# Single changes to an antibody Fv against a lambdoid prophage tail fiber assembly protein

The binder covered a largely helical surface of the target, a tail fiber assembly protein from a lambdoid prophage of Enterobacteriaceae. This surface combined exposed leucines, a positively charged loop and a helical stretch bearing acidic side chains. The binder was an antibody Fv of 232 residues.

Target sequence: MPAVEAAEAQRQSLIDAAMASISLIQLKLQAGRKLTQAETTRLNAVLDYIDAVTATDTSTAPDVIWPELPEA

Starting design: VH: EVQLVQSGAEVKKPGASVKVSCKASGYNFRNYIIHWVRQAPGQGLEWIGGILPILDMIFYRRKFQGRVTMTADTSTSTVYMELSSLRSEDTAVYYCARGMSDSLSPAEYWGQGTLVTVSS VL: DVQVTQSPSSLSASVGDRVTITCRSSQSLLDEDGNNALSWYLHKPGKAPQLLIYEASNRDSGVPDRFSGSGSGTDFTLTISSLQPEDFATYYCQQDLVLPQTFGQGTKVEIK

Computed backbone of the complex, before any changes:
């Protein structure tokens, strides 16, 4: 199933990029600091995106419709 | 409805360990920090630590570092706090609590509490 | 660590009294958004703590309007405008600007 394998690789790539997009927020949280409202909203949006990407059905590959990562 | 339901009371001897569970429901479990707070008899509230499952972040108050372990099981929406090398001063009611948001925030939702008694 | 200290440690009051409890922080609790990371809880024996006030002045859902919070930076006040029988409890302030989260030592409000 090469198309399904490619779609699952794309899923992981999207998740990795989303996690990288909040790396500074993650560092701030790891340091035990309160986030701003803007940072909290961004974190929520990225976490919701990751949940949506995780739940996306790849059995329809190559016709998979991926959620879009909200812009910062 | 957000609910946090904790495991039952425990009686332990000094030097033993205790593991308290906190089962969460009514929200997206992975996305919120679960805090652990205790109150010893005649004492105030004391923060022990917290866990944010989706980012795999765990926070321990320095005085408990090395004796406390927190884990999360997303398949059962359950957080665990294990405290080892128990002493009599660890006798307390232990609460799990969830914040108002997925970042640092005040604890709006609380478990019912779990009494841990440490006696010889 | 950020220390928060309450005053008084206890007080005696009658139903209908106005009660004021203060909380002082060892450093400013103003966050980057200009909000104060200070909360107030009510705690009765045998029950879980109940959030009353967050961000210094906002009542949590379902909290009666006789509870109000004020202050900014390092000095904060919880006011109960007319004490009710169910308000006899221990009150805690708590900061959440930075970990570890820290609570004040508590103020026990007792019936006179």
């Amino acid at each position: 199933m090469p198309a399904v394998e490619a779609a699952e690789a794309q899923r992981q790539s999207l998740i990795d990029a989303a996690m990288a997009s909040i790396s500074l927020i993650q560092l701030k949280l790891q340091a035990g600091r309160k986030l701003t409202q803007a940072e909290t909203t961004r974190l929520n949006a990225v976490l919701d995106y990751i949940d949506a990407v995780t739940a996306t059905d790849t059995s329809t590959a190559p016709d998979v419709i991926w959620p879009e990562l909200p812009e910062a | 409805e957000v609910q946090l339901v904790q495991s039952g009371a425990e009686v332990k001897k000094p030097g033993a360990s205790v593991k308290v569970s906190c089962k969460a429901s009514g929200y997206n479990f992975r996305n919120y920090i679960i805090h652990w707070v205790r109150q010893a008899p005649g004492q105030g509230l004391e923060w022990i630590g917290g866990i944010l499952p989706i980012l795999d972040m765990i926070f321990y108050r320095r005085k408990f570092q090395g004796r406390v372990t927190m884990t999360a099981d997303t398949s059962t929406s359950t957080v665990y706090m294990e405290l080892s090398s128990l002493r009599s001063e660890d006798t307390a009611v232990y609460y799990c609590a969830r914040g108002m948001s997925d970042s640092l925030s005040p604890a709006e939702y609380w478990g019912q509490g779990t009494l841990v008694t440490v006696s010889s | 660590d950020v220390q928060v200290t309450q005053s008084p440690s206890s007080l005696s009051a009658s139903v209908g009294d106005r009660v004021t409890i203060t909380c002082r922080s060892s450093q400013s609790l103003l966050d980057e958004d200009g909000n104060n990371a200070l909360s107030w809880y009510l705690h009765k024996p045998g029950k879980a703590p109940q959030l009353l006030i967050y961000e210094a002045s906002n009542r949590d859902s379902g909290v009666p309007d006789r509870f109000s919070g004020s202050g900014s930076g390092t000095d904060f006040t919880l006011t109960i405008s007319s004490l009710q029988p169910e308000d006899f409890a221990t009150y805690y302030c708590q900061q959440d600007l930075v970990l570890p989260q820290t609570f004040g030592q508590g103020t026990k409000v007792e019936i006179k």

All structures and outcomes below were computed, and should be read as plausible predictions that no measurement has verified. Binder residues carry the prefix H: for the heavy chain or L: for the light chain, target residues carry none, and numbering is sequential along each chain. Each mutant was made from, and compared with, the reference, meaning the best design up to that point.

## L:Leu99 to Asn

Computed against the reference, L:Leu99 to Asn was flat for binding. In CDR-L3, both residues lay against Gly32 of the target loop and formed a backbone-to-backbone hydrogen bond with it. That bond needs no particular side chain, which probably explains the tolerance, although H:Ser103 lost its contact with Leu35. The change was not kept.

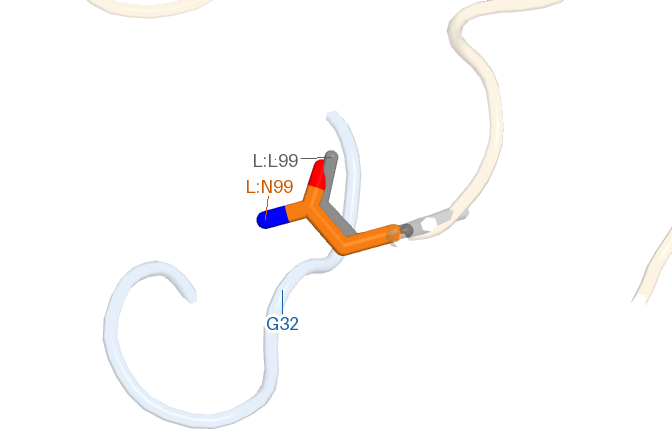
L:Leu99 to Asn beside Gly32, with the old side chain in gray, the new one in orange and the target in blue. These views use one predicted model apiece and draw its polar contacts as dashes; the text counts only contacts that most of the models share.

## L:Asp33 to Asn

With L:Asp33 to Asn, the modelled binder appeared to bind less tightly. The amide preserved this CDR-L1 position's packing against Thr36 and its hydrogen bond to the Gln37 backbone. However, Lys34 lost its salt bridges to L:Asp31 and L:Glu55 and paired with L:Asp96 instead. Removing a negative charge may have unsettled the acidic network around that lysine, and the aspartate was retained.

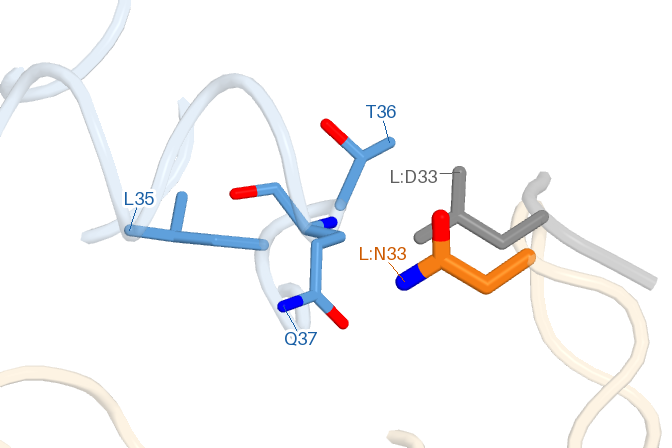
L:Asp33 to Asn, with target residues Leu35, Thr36 and Gln37.

## L:Val98 to Ser

When L:Val98 to Ser was introduced into the reference, predicted binding held steady. Valine in CDR-L3 only grazed Gly32, as did serine, so there was apparently little hydrophobic contact to lose. The reference was unchanged.

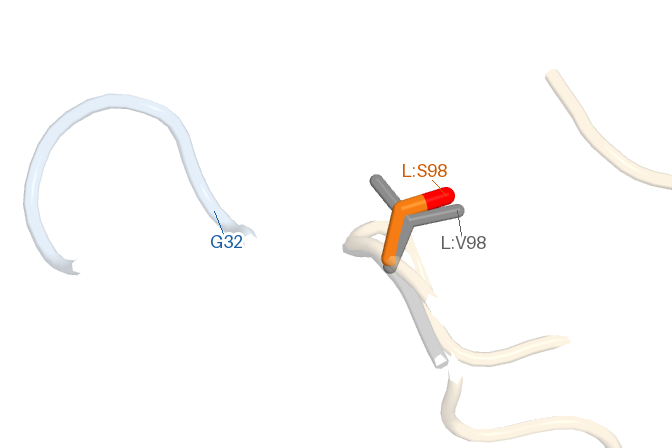
L:Val98 to Ser near target residue Gly32.

## H:Asp102 to His

For H:Asp102 to His versus the reference, the prediction came back equivalent. The CDR-H3 aspartate had rested against Leu43, whereas histidine packed against Asn44 and hydrogen-bonded to it. One helix contact seems to have been traded for another of similar worth, and the change was not carried forward.

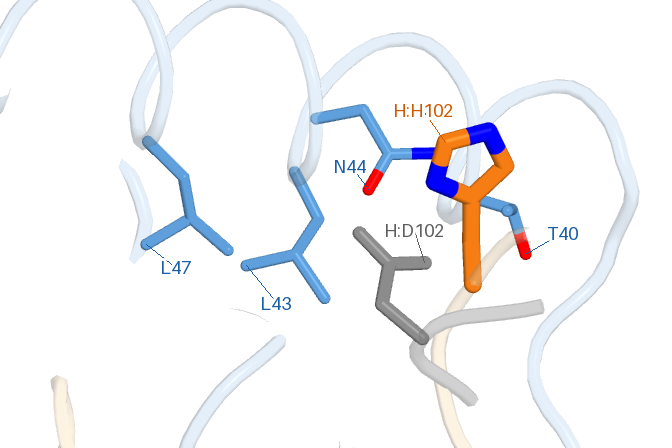
H:Asp102 to His, with target residues Thr40, Leu43, Asn44 and Leu47.

## H:Ser103 to Asp

Taken alone, the H:Ser103 to Asp mutant might well bind as tightly as the reference, according to the model. Both residues sat against Leu35 from CDR-H3. The added charge found no salt-bridge partner, which may be why it brought no benefit. Serine stayed.

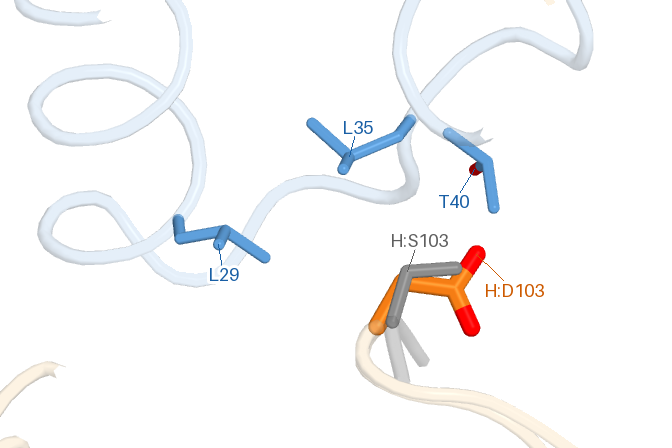
H:Ser103 to Asp, with target residues Leu29, Leu35 and Thr40.

## H:Ser103 to Thr

Predicted binding after H:Ser103 to Thr was on par with that of the reference. Threonine, larger by a methyl group, kept the Leu35 contact and also reached Thr40. Together with the aspartate result, this suggested that several small side chains could serve here. The change was not adopted.

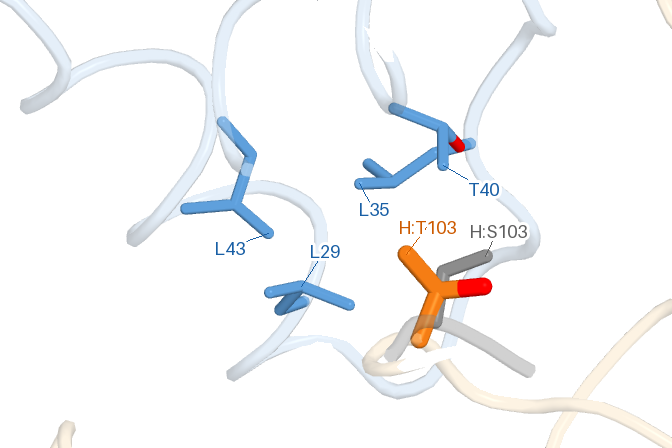
H:Ser103 to Thr among target residues Leu29, Leu35, Thr40 and Leu43.

## L:Asp33 to Tyr

Computed against the reference, L:Asp33 to Tyr was strongly negative for binding. Aspartate had fitted against Thr36 and bonded to the Gln37 backbone, but the mutant could not be placed reliably on the target, so its contacts were unknown. Like asparagine, tyrosine removed the charge, and its ring may also have been too bulky so close to the target backbone. Aspartate was retained.

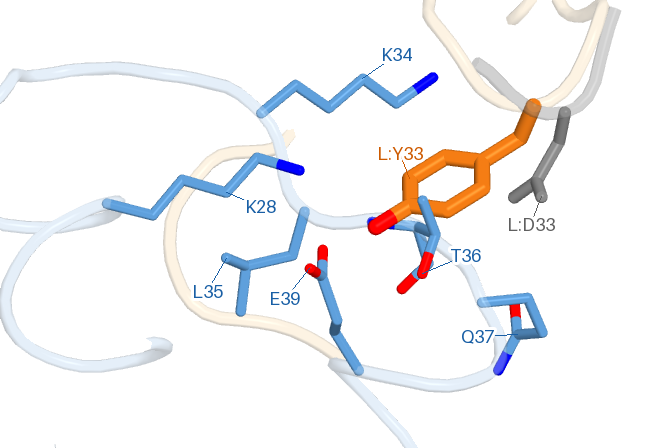
L:Asp33 to Tyr, overlaid on the reference pose, with target residues including Lys34, Thr36 and Gln37.

## L:Glu32 to Arg

With L:Glu32 to Arg, the binder appeared in the model to hold the target less tightly. The CDR-L1 glutamate had formed a salt bridge with Lys28 while lying near the like-charged Glu39. Arginine reversed this arrangement, pairing with Glu39 and pressing against the positive Lys28. It also kept the Thr36 contact and added a hydrogen bond to the Lys34 backbone. These gains apparently did not offset placing a positive charge beside Lys28 and the basic loop, and glutamate stayed.

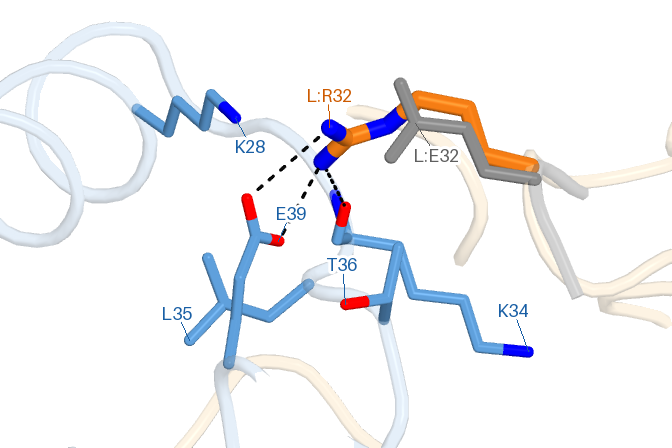
L:Glu32 to Arg, with target residues Lys28, Lys34, Leu35, Thr36 and Glu39.

## H:Leu104 to Tyr

When H:Leu104 to Tyr was introduced, computed binding stayed level. Leucine in CDR-H3 had lain along Arg33 and Lys34, while tyrosine covered Gly32 and Arg33. Elsewhere, H:Ile54 gained a contact with Ile50 and H:Ser103 lost its contact with Leu35. The gains and losses plausibly cancelled, and the reference stood.

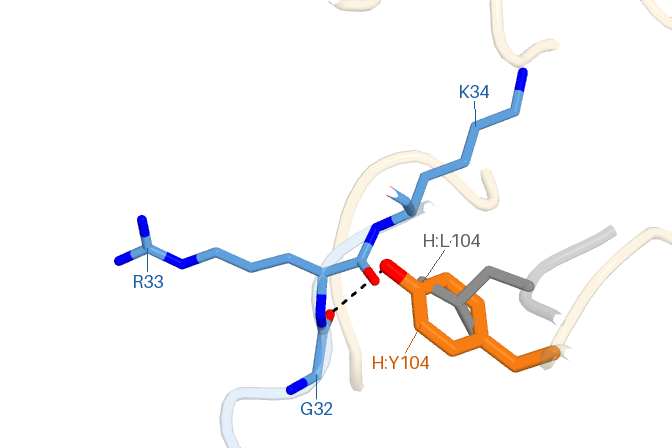
H:Leu104 to Tyr beside target residues Gly32, Arg33 and Lys34.

## H:Leu55 to Val

For H:Leu55 to Val versus the reference, the prediction came back worse. Leucine in CDR-H2 had packed against Met19 and Gln26, which the shorter valine scarcely reached. The hydrogen bond from H:Asn28 to Asp51 also disappeared. The position seemed to need leucine's length, and the change was dropped.

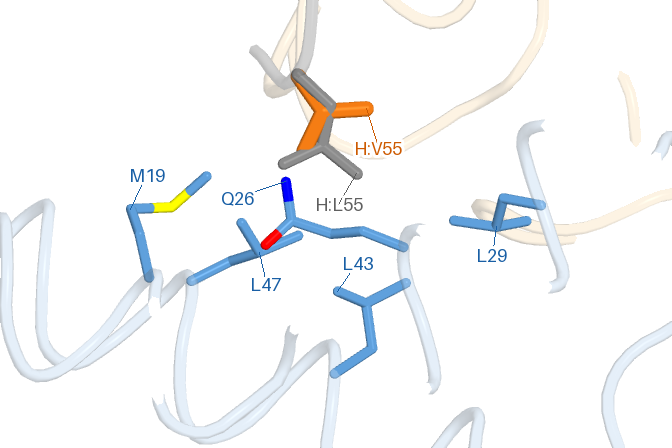
H:Leu55 to Val, with target residues Met19, Gln26, Leu29, Leu43 and Leu47.

## H:Ile54 to Val

Taken alone, the H:Ile54 to Val mutant was predicted to bind more tightly than the reference. Both side chains packed against Leu47 from CDR-H2, so the contacts did not explain the gain. Valine kept the branched, hydrophobic character of isoleucine with one carbon fewer. This mutant became the reference.

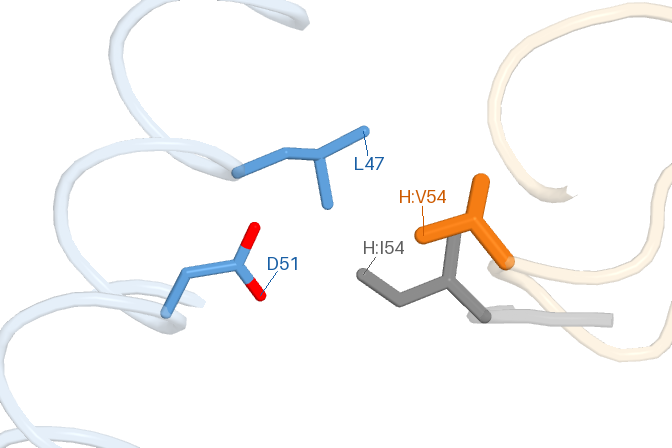
H:Ile54 to Val near target residues Leu47 and Asp51.

## L:Val98 to Ile

Expected binding after L:Val98 to Ile matched that of the new reference. Where valine had only brushed Gly32, isoleucine extended far enough to lie against Arg33. Contact with that flexible, charged residue seemed to add little, and the change was not kept.

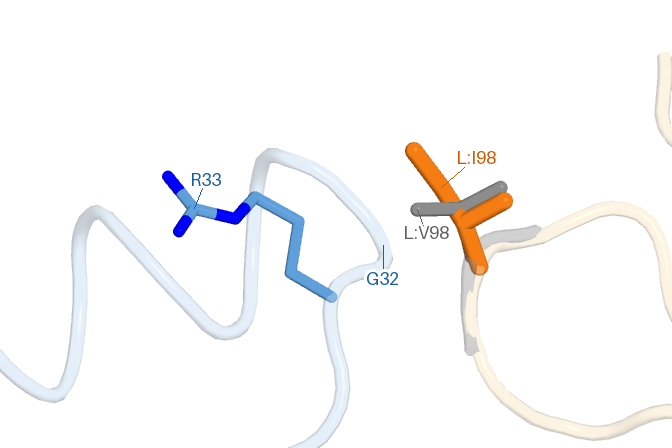
L:Val98 to Ile, with target residues Gly32 and Arg33.

## H:Asp102 to Ile

Computed against the reference, H:Asp102 to Ile was positive for binding. Isoleucine packed against Leu43 just as aspartate had, but a hydrocarbon side chain suits a leucine and avoids the cost of stripping water from a carboxylate. Histidine had also removed the negative charge, without benefit, so the gain probably depended on the hydrophobic match. The change was carried forward alongside H:Val54.

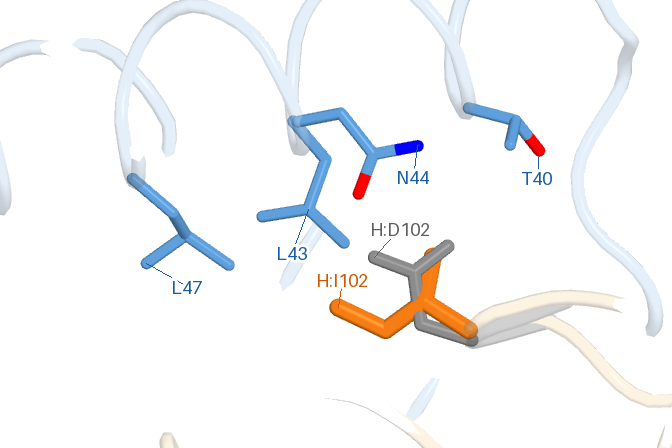
H:Asp102 to Ile, with target residues Thr40, Leu43, Asn44 and Leu47.

## H:Asn31 to Arg

With H:Asn31 to Arg, the modelled binder appeared to bind more tightly. In the reference at this stage, the CDR-H1 asparagine made only glancing contact with Leu47. Arginine lay against that leucine, hydrogen-bonded to Asn44 and formed salt bridges with Asp48 and Asp51. Its long aliphatic stem and positive tip appeared well suited to a helix presenting hydrophobic and acidic residues side by side. The change joined H:Val54 and H:Ile102 in the reference.

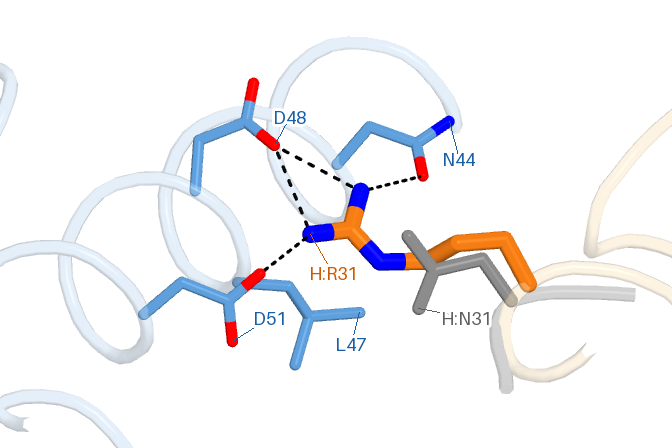
H:Asn31 to Arg, with target residues Asn44, Leu47, Asp48 and Asp51.

## L:Val98 to Ile alongside H:Arg31 and H:Ile102

When L:Val98 to Ile was introduced into this updated reference, predicted binding again held steady. Isoleucine rested against Arg33, where valine had only skimmed Gly32 and Arg33, while H:Leu55 lost a contact with Leu43. As before, fuller contact at this position brought no evident advantage, and valine was retained.

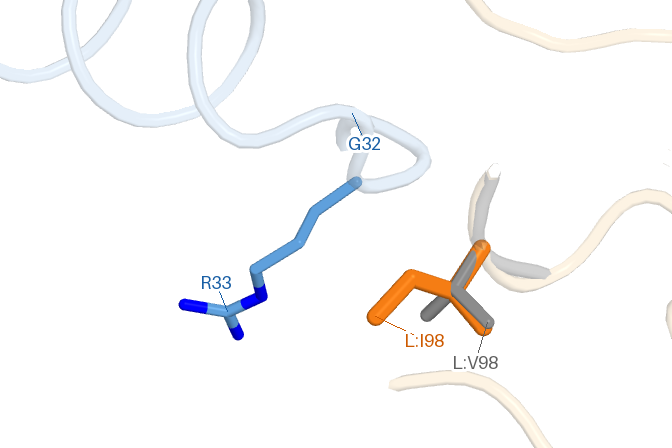
L:Val98 to Ile in the updated reference, beside target residues Gly32 and Arg33.

## H:Asn31 to Arg, H:Ile54 to Val and H:Asp102 to Ile together

The best design overall carried these three heavy-chain changes and the original light chain. It was predicted to be a far better binder than the starting design, and its interface was modelled with confidence.

Final design: VH: EVQLVQSGAEVKKPGASVKVSCKASGYNFRRYIIHWVRQAPGQGLEWIGGILPVLDMIFYRRKFQGRVTMTADTSTSTVYMELSSLRSEDTAVYYCARGMSISLSPAEYWGQGTLVTVSS VL: DVQVTQSPSSLSASVGDRVTITCRSSQSLLDEDGNNALSWYLHKPGKAPQLLIYEASNRDSGVPDRFSGSGSGTDFTLTISSLQPEDFATYYCQQDLVLPQTFGQGTKVEIK

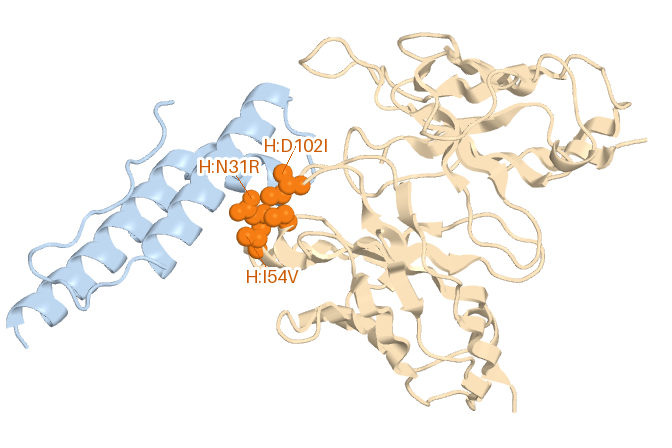
The whole final complex, with the target in pale blue, the binder in pale orange and the side chains that differ from the start as orange spheres.

## What the predictions favored

On the target helices, the predictions favored hydrophobic side chains of suitable size: H:Ile102 against Leu43, H:Val54 against Leu47 and H:Leu55 against Gln26 and Leu43. Size preference was local, since valine helped at H:54 and hurt at H:55. H:Met57 and H:Phe59 covered Leu29 and Gln30, although neither was varied.

Around this packing, the predictions favored complementary charge. The acidic stretch took arginines, with H:Arg31 reaching Asp48 and Asp51 and H:Arg30 also pairing with Asp51. The basic region of Lys28, Arg33 and Lys34 took the acidic L:Asp31 and L:Glu32, with L:Asp33 bonded to the Gln37 backbone nearby. The target loop was further held by packing from H:Leu104 and by hydrogen bonds to its backbone from H:Ser103, L:Leu97 and L:Leu99.

The substitutions tried at H:103, H:104, L:98 and L:99 made little predicted difference, even when they added contacts. The changes to avoid were a shorter side chain at H:55, a positive charge at L:32, and a neutral residue at L:33, above all a bulky one.